Engineer: A tyrosine stands out on one strand of this site, between a leucine and a valine. The target is an FHA domain-containing protein from Entamoeba, possibly just one domain, and the binder is a 69-residue minibinder.

Target: MGCGGSKPKLNLPDLSLQRNPDWKYNSSIKVEGNVIQQFKDHGCTSCCIGKVPITQIKVKILPSQEYCFVGLMEKTAADQASATSNGIVNLKGVYGCGMSENDVVMNGQVTHYKRPALQSGDFVEFKYTKDRIFFKIAKDWDLLYVVGEGKEFVFVCEICHLYSRVEIIESTKLELPQSDPPNNQQ

Starting binder: MLTLEEIEKLYKTDGGFKEVKDKVRDEYLKFLKKVKGKDLTKKELKIILEFQRQLDLFHKVFNRLAKKQ

Predicted starting complex, target first:
């Protein structure tokens, strides 16, 4: 949790990440600090979802093969996600991008958004500001979706294949409005 | 611009759902590229929200009706 001072970049929080318990082979993901990695090869995707609401995150993608998805997920959607989902990219409240130039996801809809393809080692950044989500793959921020004000987002990723990984480079936690109850003097 | 009932009818009849959805999506993406890098006017924001509402209705219909095929 952030303190009262300005801390624009809290390095390397693990975001209290969890493996989605409802996906097949969820035991194949390990999370060590800022690194999310698949360590078993079973041909299925694995999902990792943050618990800490954020307004900005930058990641480095390191897929071992062709698949990787990273993005933001509405916390209400993350709380309701289940094993019966058709993959994280199809859920309402999921926004992000994958490896292919046509894999930008807007509110659970995979689109054919033309953009440079992601390569292993690339950085991807997301931010939620006021009422909209932006993403950055190369050097420019693009509007991803107008989601409305007052939302909470967590990090989400989906990886596949042995040794695929995502590294969290930086994130900005959602700051809650300051409220000092009489008993809580911190 | 279609209502939820009109979109449901497109899904249940022989064709049109995917083609109309893809056309709406393509026009939305074209508009996003047109306004890239600028502050949106009120009119441009309204257009974006109208596109988003339509795509969300298509998605809602698909999720409700297609999962049992």
């Amino acid at each position: 949790m952030g303190c009262g001072g300005s801390k624009p970049k809290l390095n390397l929080p693990d975001l209290s990440l969890q493996r989605n318990p409802d996906w097949k082979y969820n035991s194949s993901i390990k999370v060590e600090g800022n690194v999310i990695q698949q360590f078993k090869d079973h041909g299925c995707t694995s999902c990792c979802i943050g618990k800490v609401p954020i307004t900005q995150i930058k990641v480095k993608i390191l897929p071992s093969q062709e698949y990787c998805f990273v993005g933001l997920m509405e916390k209400t959607a993350a709380d309701q996600a289940s094993a019966t989902s058709n993959g994280i990219v199809n859920l309402k409240g999921v926004y992000g991008c994958g490896m292919s130039e046509n894999d930008v996801v807007m509110n659970g809809q995979v689109t054919h958004y033309k953009r440079p393809a992601l390569q292993s080692g690339d950085f991807v950044e997301f931010k939620y500001t006021k009422d909209r989500i932006f993403f950055k793959i190369a050097k420019d921020w693009d509007l991803l979706y107008v989601v409305g004000e007052g939302k909470e987002f967590v990090f989400v990723c989906e990886i596949c294949h042995l040794y695929s990984r995502v590294e969290i480079i930086e994130s900005t936690k959602l700051e809650l409005p300051q409220s000092d109850p009489p008993n809580n003097q911190q | 611009m279609l209502t939820l009932e009109e979109i449901e009818k497109l899904y249940k009849t022989d064709g049109g759902f995917k083609e109309v959805k893809d056309k709406v999506r393509d026009e939305y993406l074209k508009f996003l590229k047109k306004v890239k890098g600028k502050d949106l006017t009120k009119k441009e924001l309204k257009i974006i929200l109208e596109f988003q509402r339509q795509l969300d209705l298509f998605h809602k219909v698909f999720n409700r009706l297609a999962k049992k095929q």

Analyst: That is target Y145, in the strand running from D142 to V146. The binder's second and third helices face this strand and the target loop from N107 to Y113. All structures and binding outcomes here are computational estimates, and none has been measured.

Engineer: Compare binder replacement L29W with the parent, our best design so far. Which binds more tightly?

Analyst: Neither; they are predicted to be about equivalent. On the second helix, L29 rests against target Y113. Tryptophan also reaches V104, M106 and T111, and binder Y28 gains a hydrogen bond to the target's L144 backbone. The contacts don't explain why this brings no gain.

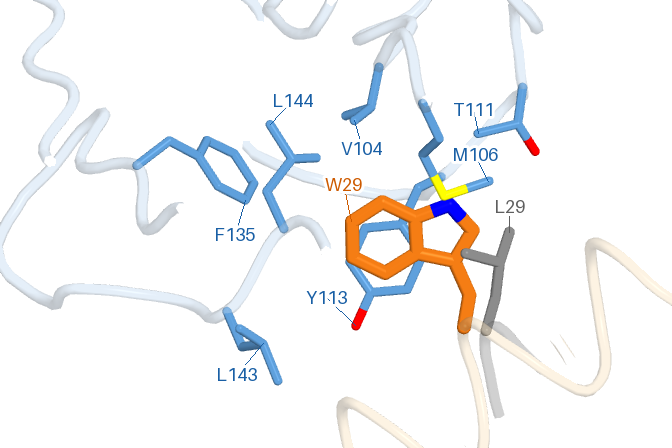
L29W near target M106, T111 and Y113, with the old side chain gray, the new one orange and target residues blue. These views use one predicted model apiece and draw its polar contacts as dashes; the text counts only contacts that most of the models share.

Engineer: Does N63R bring stronger binding?

Analyst: No, predicted binding weakens. N63, on the third helix, has no steady target contact, and the arginine design has no reliable placement, so the cause is unclear.

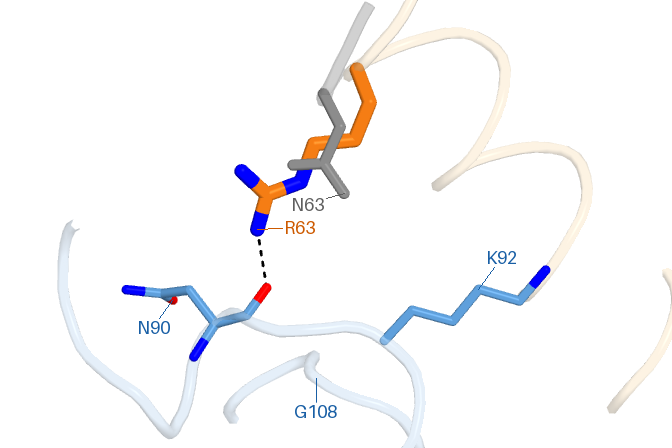
N63R near target N90, K92 and G108.

Engineer: Does I47T/H59Q/L65M make the association less stable?

Analyst: No, modelled stability is about the same. All three sit on the third helix, where positions 47 and 65 make no steady contact before or after. H59 lies against target K92 and Q109, while glutamine keeps only Q109, so the histidine seems dispensable.

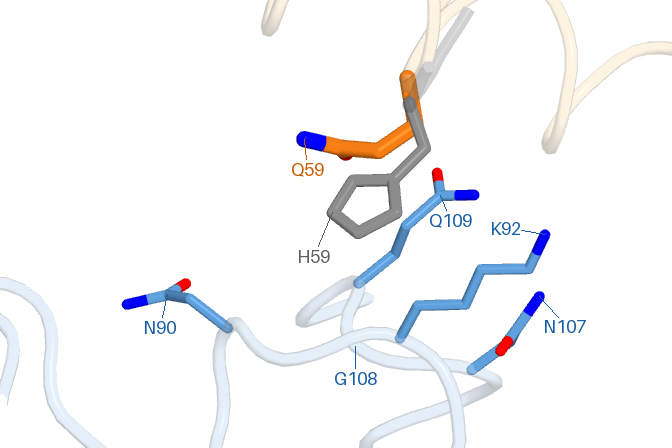
H59Q near target K92 and Q109.

Engineer: I only have budget for improvements. Does R25H/I48R/H59Y qualify?

Analyst: It doesn't; predicted binding drops sharply. In the parent, R25 on the second helix touches target T111, and I48 on the third grazes L143 and V146. Arginine at 48 may put charge beside greasy residues, but the design docks unreliably and no single replacement can be blamed.

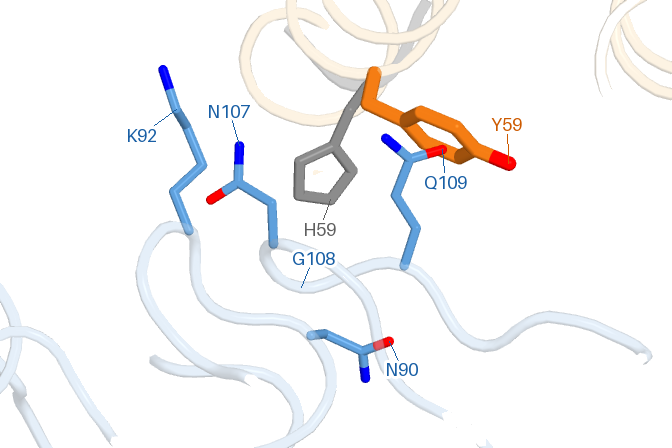
H59Y near target K92, G108 and Q109.

Engineer: Would Q52K help or hurt?

Analyst: It is predicted to hurt badly, leaving no dependable binding mode. Q52, on the third helix, lies against target Y145 and V146 and hydrogen-bonds to the V146 backbone. Its neutral amide can both donate and accept hydrogen bonds, whereas lysine only donates and adds charge.

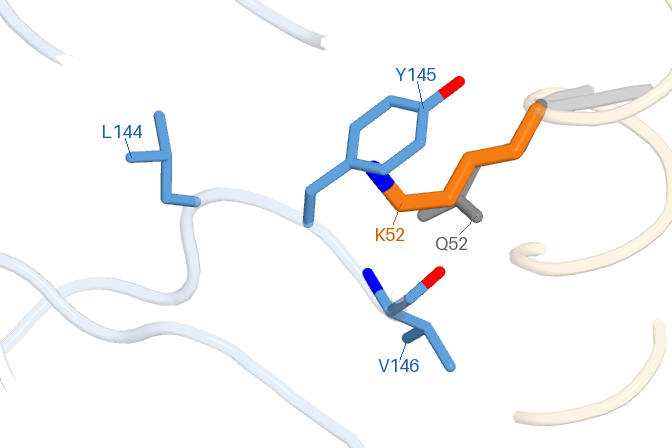
Q52K near target Y145 and V146.

Engineer: Which binds more tightly, L40F or the parent?

Analyst: The parent, by a wide predicted margin. L40, in the loop between those helices, only brushes target R132 and L143. Phenylalanine might disturb the loop, but its placement is uncertain and such light contacts explain little.

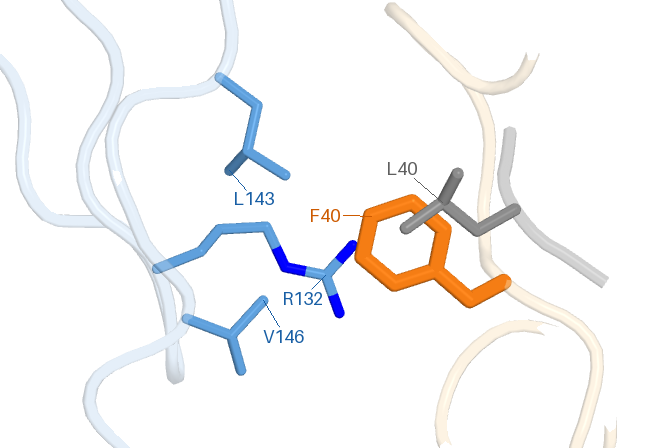
L40F near target R132 and L143.

Engineer: Does Q52R strengthen binding?

Analyst: No, it is computed to weaken greatly, with no settled arrangement. Arginine offers several hydrogen-bond donors, but it is long and charged, and probably cannot copy glutamine's fit against the target strand.

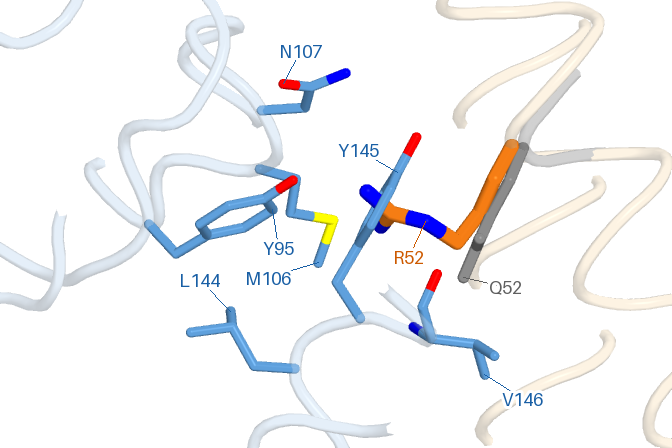
Q52R near target L144, Y145 and V146.

Engineer: Does L45A destabilize the association?

Analyst: Yes, severely, in the prediction, and the docking becomes uncertain. L45, on the third helix, covers target V146. Alanine is presumably too short to maintain that hydrophobic contact.

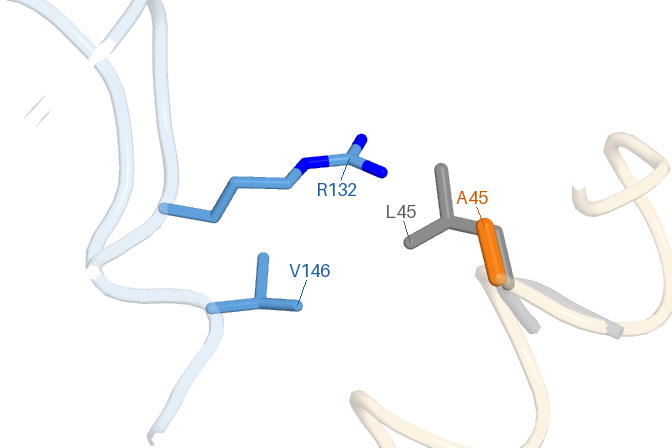
L45A near target R132 and V146.

Engineer: Is L29V/K33G/L49Y worth my budget?

Analyst: No, expected binding falls steeply, and no clear complex emerges. Valine shortens the side chain facing target Y113. Glycine replaces a lysine that skims K114 and may loosen the second helix. Tyrosine enlarges a third-helix leucine resting on V146. Any of these could be responsible.

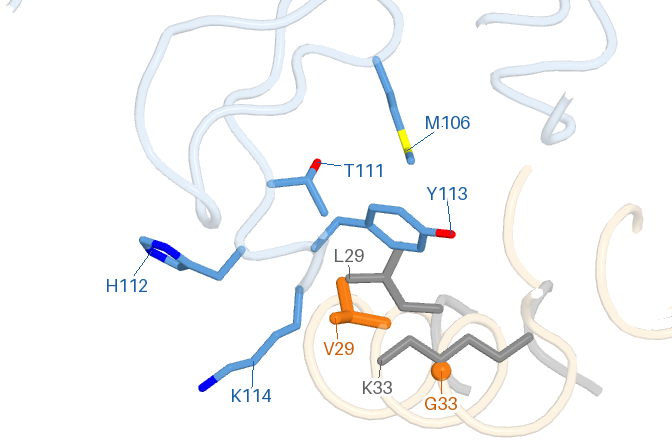
L29V/K33G near target Y113 and K114.

Engineer: Would D56H help or hurt?

Analyst: Hurt, heavily, according to the prediction. From the third helix, D56 hydrogen-bonds to target N107 and Y145, linking loop and strand. The histidine design has no trustworthy placement; its ring probably cannot match the compact carboxylate's geometry.

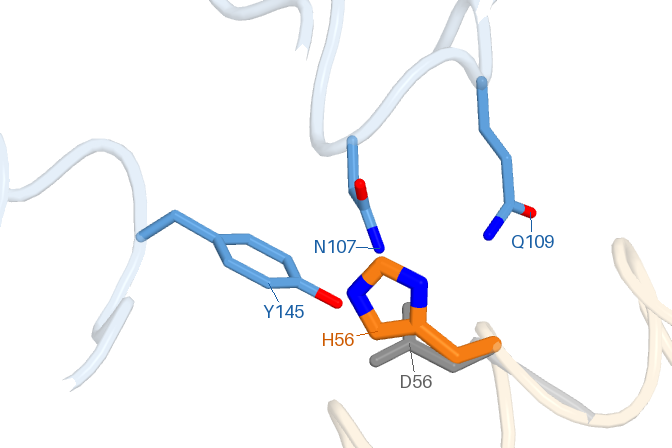
D56H near target N107 and Y145.

Engineer: Between L32A and the parent, which holds tighter?

Analyst: The parent is predicted to, by far. L32, on the second helix, makes only glancing contact with target M106 and L143. Alanine leaves the docking unresolved, suggesting that the interface or the binder's fold needs a larger side chain here.

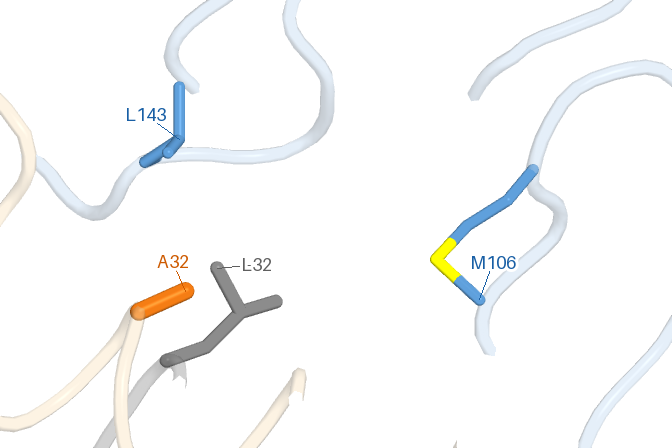
L32A near target M106 and L143.

Engineer: Does Q52Y give stronger binding?

Analyst: No, modelled binding is much weaker, again without a credible placement. Tyrosine is neutral, so charge alone cannot explain this position. Glutamine's size and its hydrogen bond to the target's V146 backbone probably matter.

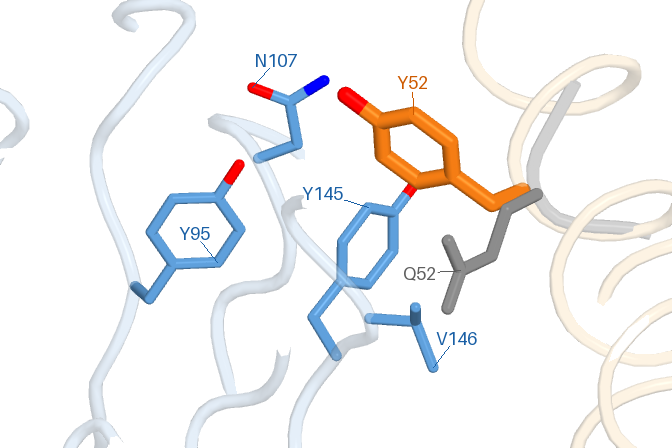
Q52Y near target Y145 and V146.

Engineer: Does R25E make the association less stable?

Analyst: No, it is predicted to become more stable, and this design becomes the parent. Glutamate keeps arginine's contact with target T111, touches H112 and hydrogen-bonds to its backbone. A carboxylate can accept a bond from a backbone NH, which may explain the gain. Binder D22 and L29 also reach H112, while Y28 leaves target M106.

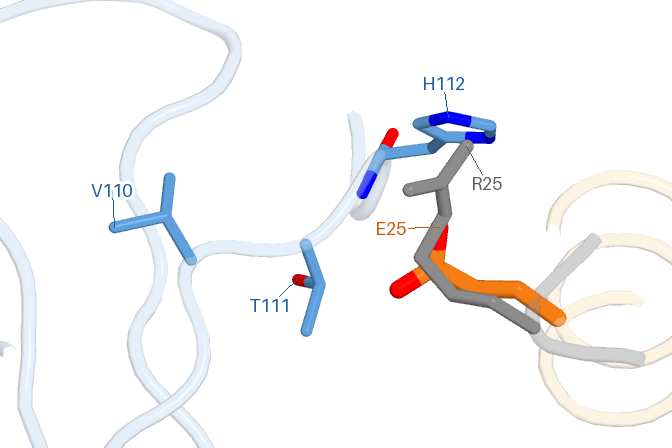
R25E near target T111 and H112.

Engineer: Does L32R earn a place in the budget?

Analyst: It does; predicted binding rises, so it is carried forward with E25. In the parent, leucine touches target L143. Arginine keeps that contact, adds Y113, forms a salt bridge with D142 and hydrogen-bonds to the L143 and L144 backbone. Its long stem apparently supplies the bulk alanine lacks, while its tip finds polar partners. Binder Y28 and K36 regain packing against target M106 and D142 respectively, though D22 loses H112.

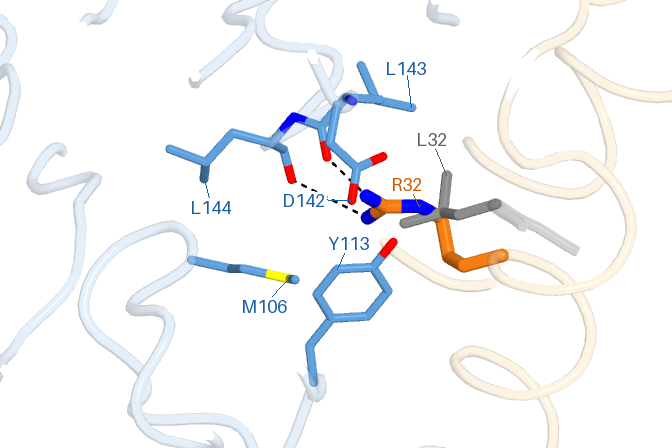
L32R near target Y113, D142, L143 and L144.

Engineer: Would L29F/H59K/K60D help or hurt?

Analyst: It helps in the prediction, and all three are kept. Phenylalanine extends leucine's contacts with target H112 and Y113 to M106 and T111. K59 retains histidine's G108 backbone hydrogen bond and Q109 contact, adding a bond to the N90 backbone and contact with K92. Next door, K60 has no steady partner, whereas D60 forms a salt bridge with target K92. Binder I48 settles against L143, while Y28 loses M106 and R32 loses its L144 bond. The credit belongs to the trio together.

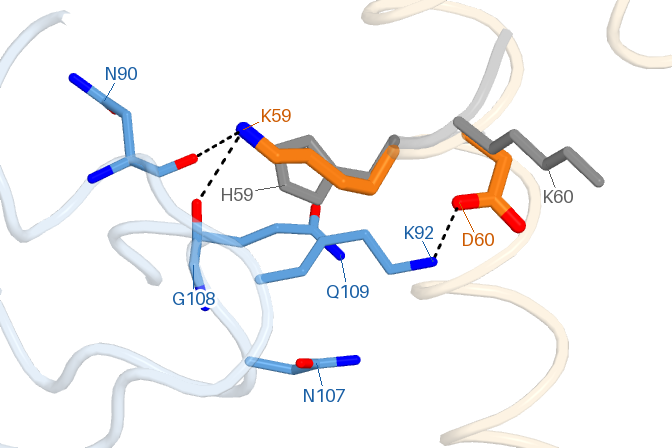
H59K/K60D near target N90, K92, G108 and Q109.

Engineer: Compare L45M with this parent. Which binds more tightly?

Analyst: Their predicted binding is about equal, so leucine stays. Both residues lie against target V146. Given the alanine result, a sizeable hydrophobic side chain seems to be the requirement.

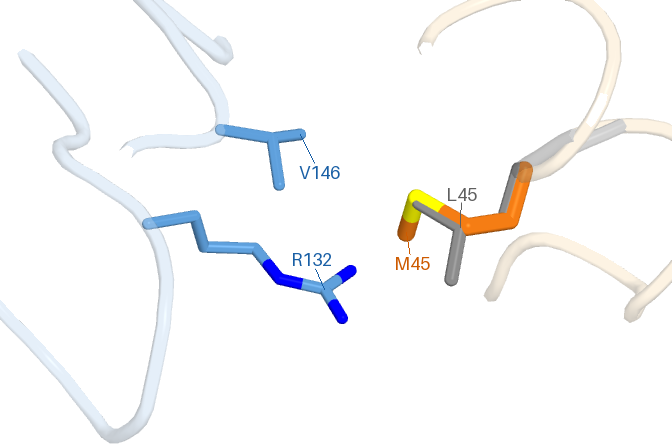
L45M near target R132 and V146.

Engineer: Which design is best overall?

Analyst: The one carrying R25E/L29F/L32R/H59K/K60D. It is predicted to bind far better than the start, with a confidently modelled interface.

Final binder: MLTLEEIEKLYKTDGGFKEVKDKVEDEYFKFRKKVKGKDLTKKELKIILEFQRQLDLFKDVFNRLAKKQ

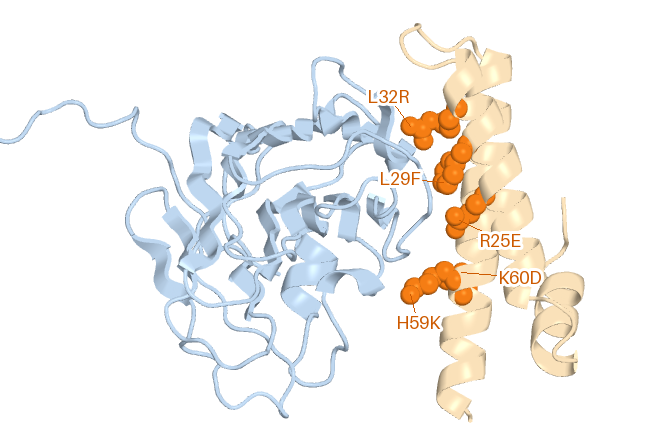
The final complex, with the target pale blue, the binder pale orange and side chains that differ from the start as orange spheres.

Engineer: What does this target want from a binder?

Analyst: Along the target strand, the predictions favor binder Q52 bonding to the V146 backbone, D56 linking Y145 with N107, and leucine or methionine at 45 covering V146 alongside L49. They favor arginine at 32, which joins K36 in pairing with target D142, and glutamate at 25 for the H112 backbone. F29 against target Y113, with K59 and D60 near K92, is supported only as a set. The predictions argue against lysine, arginine or tyrosine at 52, histidine at 56, alanine at 32 or 45, phenylalanine at 40 and arginine at 63.